# Side-chain chemistry at the interface of a minibinder and a DUF6487 protein

A binding site made mostly of loops poses a mixed chemical problem: its hydrophobic side chains need cover, while its backbone groups and charges need polar partners to replace water. The DUF6487 domain-containing protein from Eubacteriales presented such a site to an 88-residue helical minibinder. All structures and outcomes described here came from computational prediction rather than measurement, and real binding may differ.

Target sequence: MNCPYCGGSMLEGTFHDRGDSYILPAGEVPPKLWTKAVLKKKHAILLPPESFGAVWAQRPSAFWCGICKKMLVDYGELMSQVEGQGTEGKE

Starting binder: SKQFQKAVLDEVERILEYFEKAVKYFKDKGFSDKELREAKKLIRKARRIIRKIKKTLDEKKIKRYVEQLKKIKEKLEKEVNKHLELLQ

Structure prediction before any mutation:
Amino acid sequence: MNCPYCGGSMLEGTFHDRGDSYILPAGEVPPKLWTKAVLKKKHAILLPPESFGAVWAQRPSAFWCGICKKMLVDYGELMSQVEGQGTEGKE
Amino acid sequence: SKQFQKAVLDEVERILEYFEKAVKYFKDKGFSDKELREAKKLIRKARRIIRKIKKTLDEKKIKRYVEQLKKIKEKLEKEVNKHLELLQ
């Protein structure tokens, strides 16, 4: 995959965090004590995987441009699985 | 394996420390020990499960213990939310 910003080659891999990552909309302040309920009230986008169990969770594909220092993380498959279940997520 | 056990322990200890800090925060804000009793009870319950994880290298058993910890985490989040609403 080529970088959509500069056209350079991208390193392909997986993105590994500790779990419970989220994107906070512009203008929102990170809460000092957060829970899923607090983050949802702030309209955060909750990114898989959740803790606990992040150690063995499936990870999203990631692409890194060393020139631009930009990363693309494709959560499409993982979040499609969550949205398709809609509830408990074990089905 | 021992590497899997260690990685799981690092995850669960980090999250439990967060909840322990949350209880201390509420105590510093004036919540009584009685008001914090349920959160403290849940933390003690989680600590017992962590001790069980420390005693096994069986990945299936560790995953089952983590499932129990997930349920405790949900209850702890409810307690944190309840106390946060009371501070509003």

Helices 1 and 3 of the binder formed the interface, enclosing the target's F52 between them, with its V55 and W56 at one end and its L33 and T35 at the other. Each mutant was compared with the parent sequence, meaning the best design up to that point. Every swap was in the binder.

## The two ends of the interface

The mutant carrying F4Y, E67I and N81L was predicted to bind the target far less tightly. In the parent, F4 on helix 1 had rested on the target's V55 and W56, and N81 on helix 3 had hydrogen-bonded to its T35, while E67 had no lasting contact. The mutant could not be placed reliably on the target. Leucine cannot supply the side-chain hydrogen bond to T35, but the loss could not be assigned to any one swap.

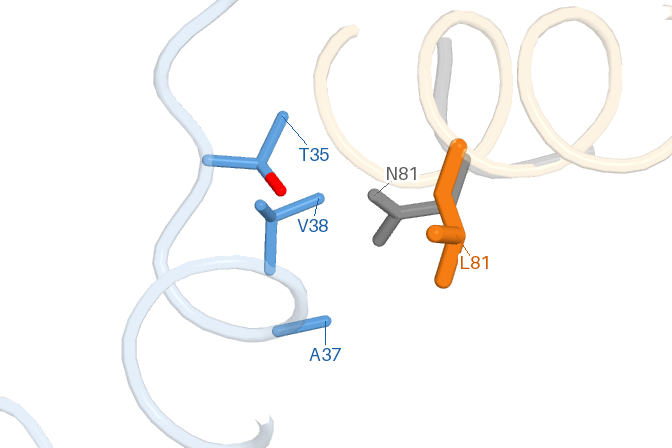
N81L beside the target's T35, A37 and V38, with the old side chain gray, the new one orange and target residues blue. Only one of the repeated predictions is pictured each time, with dashes for its possible hydrogen bonds; some don't hold up in repeat predictions, and the text doesn't count them.

The E67W form of the binder gripped the target about as tightly in the prediction. Neither glutamate nor tryptophan engaged the target steadily from this helix 3 position, so the large ring apparently found nothing useful to cover.

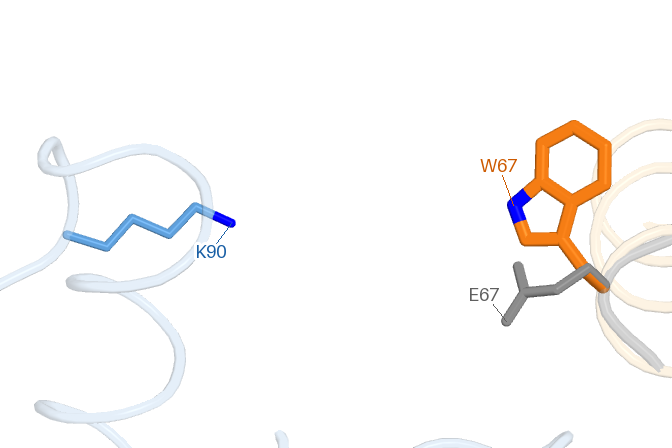
E67W near the target's K90.

With F4V, Y25E and E85R, the complex was expected to be about as stable as before. V4 retained the target's W56 but not V55, which also lost the binder's V8 and E11, while the binder's E59 and I62 moved onto W56. At the opposite end, E25 formed a salt bridge with the target's K32, where tyrosine had only packed, and still touched L33. R85 gave up glutamate's salt bridge to the target's K41. Gains and losses may have cancelled, and the starting design remained the parent.

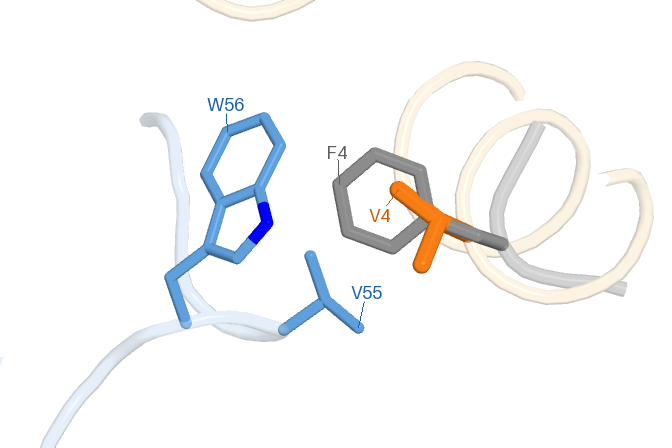
F4V beside the target's V55 and W56.

## Helix 1 along the target's loop

Together, E11K, I15M and E67M probably left the binder binding far less tightly, according to the model. E11 had lain along the target's F52 to V55 and hydrogen-bonded to the backbone of G53 and A54, while I15 had touched S51 and F52. No dependable bound arrangement emerged. Lysine cannot accept hydrogen bonds from backbone amides as a carboxylate does, which made E11K a plausible, though unisolated, cause.

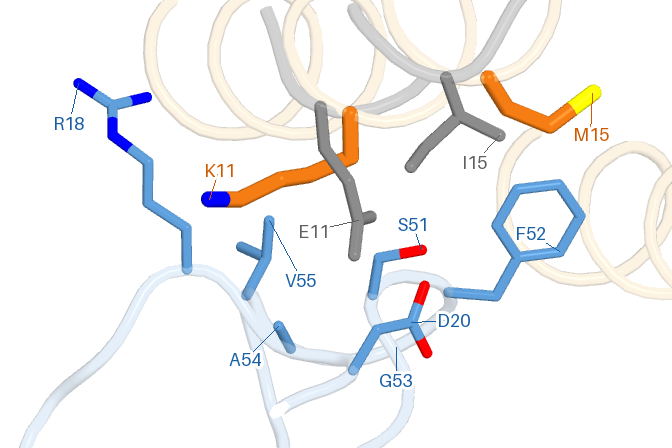
E11K and I15M with the target's R18, D20 and S51 to V55.

The E11I form had a far weaker predicted grip. Isoleucine touched only the target's S51, and glutamate's hydrogen bonds to the loop were gone. The binder's V8 also left W56, and its R14 and K73 lost backbone hydrogen bonds to the target's R18 and S51, respectively. This single swap suggested that E11 held the loop in register for its neighbours, a task a hydrocarbon side chain could not perform.

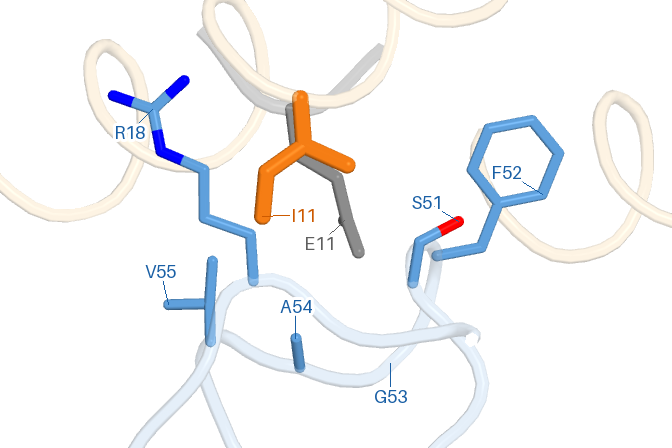
E11I with the target's R18 and S51 to V55.

## Helix 3 and the surroundings of the target's F52

Once the binder acquired E17N, K78A and N81D, the computed complex was more stable. Positions 17 and 78 had no steady target contact before or after, and D81 packed against and hydrogen-bonded to the target's T35 just as asparagine had. The contacts therefore did not explain the gain. A negative charge might have suited the region around the target's K36 and K41, but N81D was not tested alone. All three swaps were carried forward.

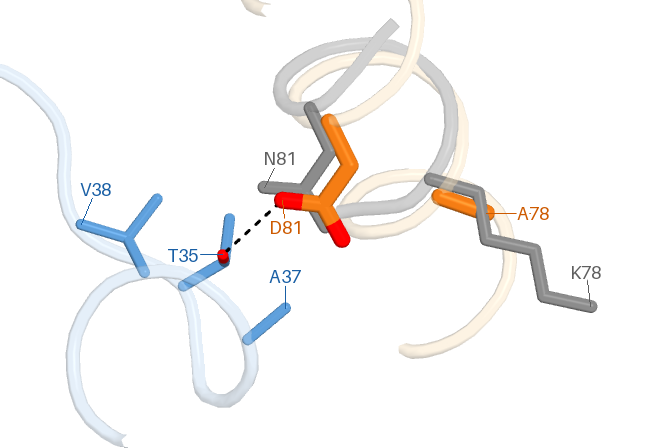
N81D and K78A with the target's T35, A37 and V38.

Combining F4S, F26W and K70L was predicted to leave binding much weaker. The parent's F4, F26 and K70 had packed, respectively, on the target's V55 and W56, on L33, and on F52, whereas their replacements only grazed the target. The binder's E77 also lost its hydrogen bond to the backbone of the target's K36. New contacts, including a salt bridge from the binder's K73 to the target's E50, apparently could not offset looser packing across the site.

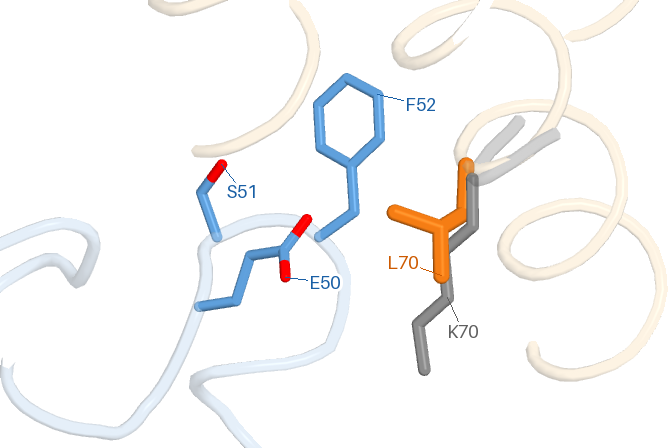
K70L beside the target's E50, S51 and F52.

The I15G form gripped the target more tightly in the prediction. Isoleucine had packed against the target's S51 and F52, and glycine scarcely reached F52. However, the binder's L16 now met that ring, and E11 gained a hydrogen bond to the F52 backbone. Glycine usually destabilizes a helix, but here removing a branched side chain seemed to let the loop settle more favorably against helix 1. This mutant became the parent sequence.

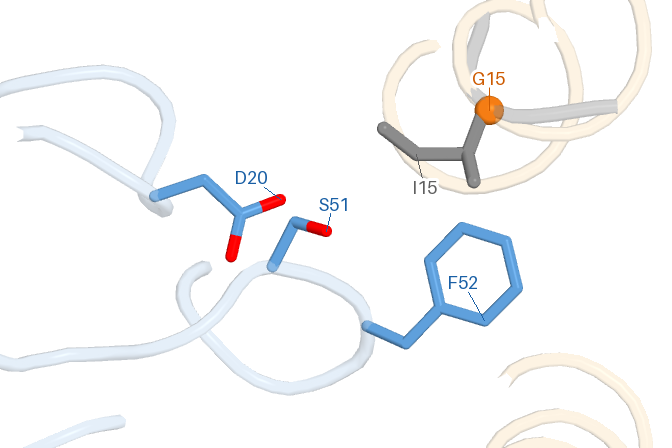
I15G beside the target's D20, S51 and F52.

With K6A, E74D and L86K, the modelled complex was about as stable as before. None of the original residues had held the target steadily. D74 formed a salt bridge with the target's K36, while that between the binder's E85 and the target's K41 disappeared, an apparently even exchange. The swaps were not retained.

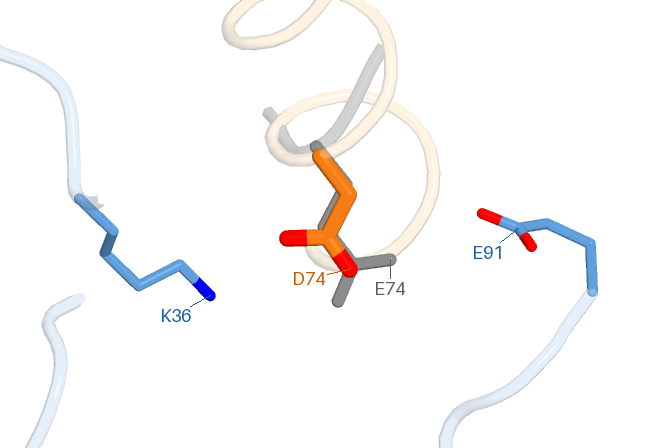
E74D with the target's K36 and E91.

K73M left the binder with far lower predicted affinity. From helix 3, lysine had formed a salt bridge with the target's D20, hydrogen-bonded to the side chain and backbone of S51, and packed on F52. Methionine preserved only the packing. The binder's L16 also left F52, and E77 lost its bond to the target's K36 backbone. Since the two side chains are similar in length, the charged amino group was probably what mattered.

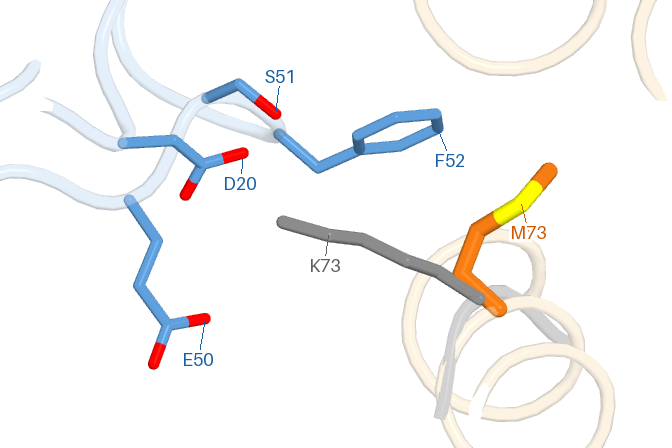
K73M with the target's D20, E50, S51 and F52.

## The hydrophobic patches and the periphery

The form carrying Y18L, F26L and D81E was expected to grip the target less tightly. Y18 had covered the target's L33 and W34 and hydrogen-bonded to the W34 backbone, and F26 had also touched L33. Neither leucine maintained contact. The longer E81 kept the bond to the target's T35, reached A37 and formed a salt bridge with K41, but the binder's E77 lost its bond to K36 and L16 slipped off F52. Lost aromatic cover was a plausible cause, though the swaps were not separated.

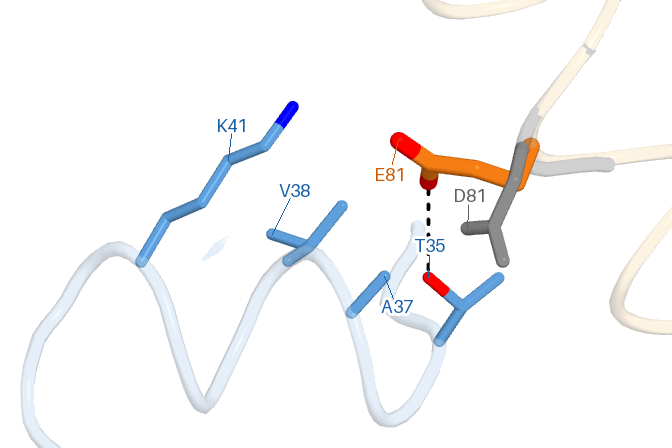
D81E with the target's T35, A37, V38 and K41.

After L16V, K24Q and E38R, the predicted stability of the complex was about the same. The shorter valine only brushed the target's F52, where leucine had packed, and positions 24 and 38 stayed out of contact. The L16 contact thus seemed dispensable, making it an unlikely sole explanation for the earlier benefit of I15G. The parent was kept.

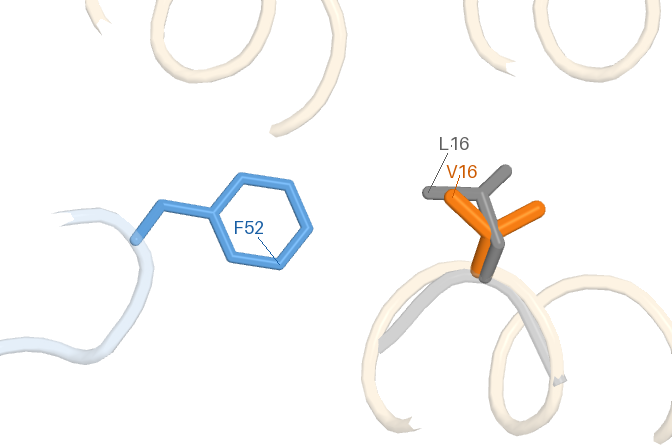
L16V beside the target's F52.

F4I, A7L and F26P together were computed to leave the binder binding less tightly. I4 touched the target's W56 but not V55, L7 met V55 as alanine had, and P26 lost phenylalanine's contact with L33. The binder's V8 and E11 left V55, while E59 moved onto W56. A similar rearrangement had been tolerated in the F4V mutant, so suspicion fell on the helix-disrupting proline, although A7L could also have contributed.

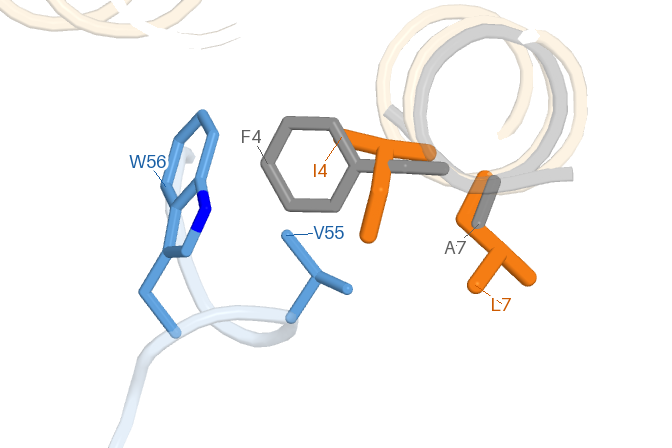
F4I and A7L beside the target's V55 and W56.

The K40I form gripped the target about as tightly in the model. Position 40 lay on helix 2, away from the interface, and neither residue contacted the target. The swap was not retained.

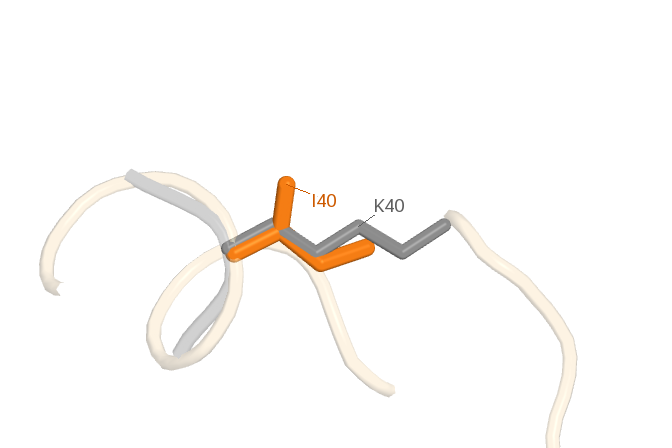
K40I, with no target residue near enough to be drawn.

## Helix 3 between the target's F52 and K36

With L69I, the complex was predicted to be less stable. Both isomers packed on the target's F52, but the binder's K73, one helical turn away, lost its hydrogen bond to the target's S51 backbone. Branching closer to the main chain may have shifted the ring and its loop enough to disturb that bond.

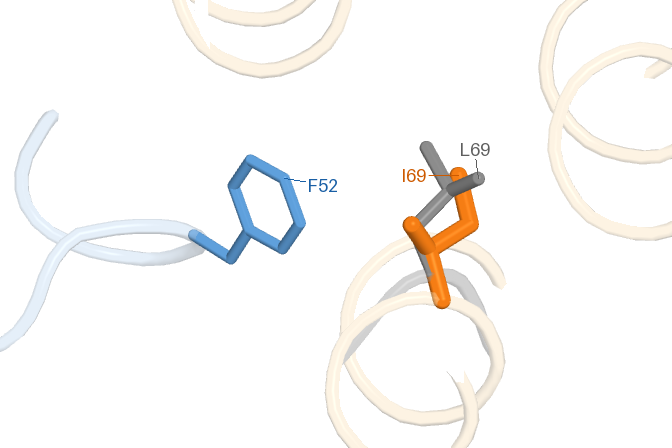
L69I beside the target's F52.

E74D alone probably left the binder binding about as tightly, by the model's estimate. Aspartate again formed a salt bridge with the target's K36, where glutamate had no steady partner. This time no contact was lost, yet no benefit appeared, perhaps because an exposed ion pair gains little over hydration. The parent was unchanged.

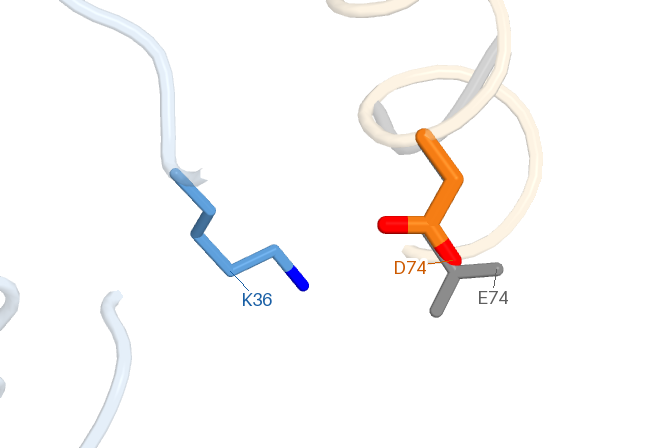
E74D beside the target's K36.

## What the target wants from a binder

The best design carried I15G, E17N, K78A and N81D, and was predicted to bind far better than the starting design, with a confidently modelled interface.

Final binder: SKQFQKAVLDEVERGLNYFEKAVKYFKDKGFSDKELREAKKLIRKARRIIRKIKKTLDEKKIKRYVEQLKKIKEKLEAEVDKHLELLQ

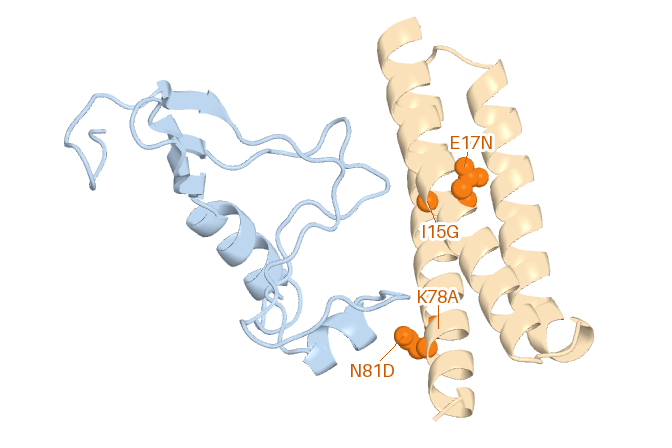
The whole final complex, with the target pale blue, the binder pale orange and side chains that differ from the start as orange spheres.

The predictions most clearly favored two charged anchors on the binder: glutamate at 11 for the target's F52 to A54 backbone, and lysine at 73 for its D20 and S51. Around the target's F52, they favored glycine over isoleucine at 15 and leucine over isoleucine at 69, with V12, V66 and K70 completing the enclosure.

Evidence at the ends came from combined swaps and was less certain. It favored aromatic residues at binder positions 18 and 26 over the target's L33, a short hydrogen-bonding residue such as aspartate at 81 for its T35, and a hydrophobic residue at 4 against its W56, where valine was tolerated.

The predictions argued against hydrophobic replacements for either anchor and, more tentatively, against proline at 26. Swaps at the binder's positions 40 and 67, and an extra salt bridge from 74, offered no expected gain.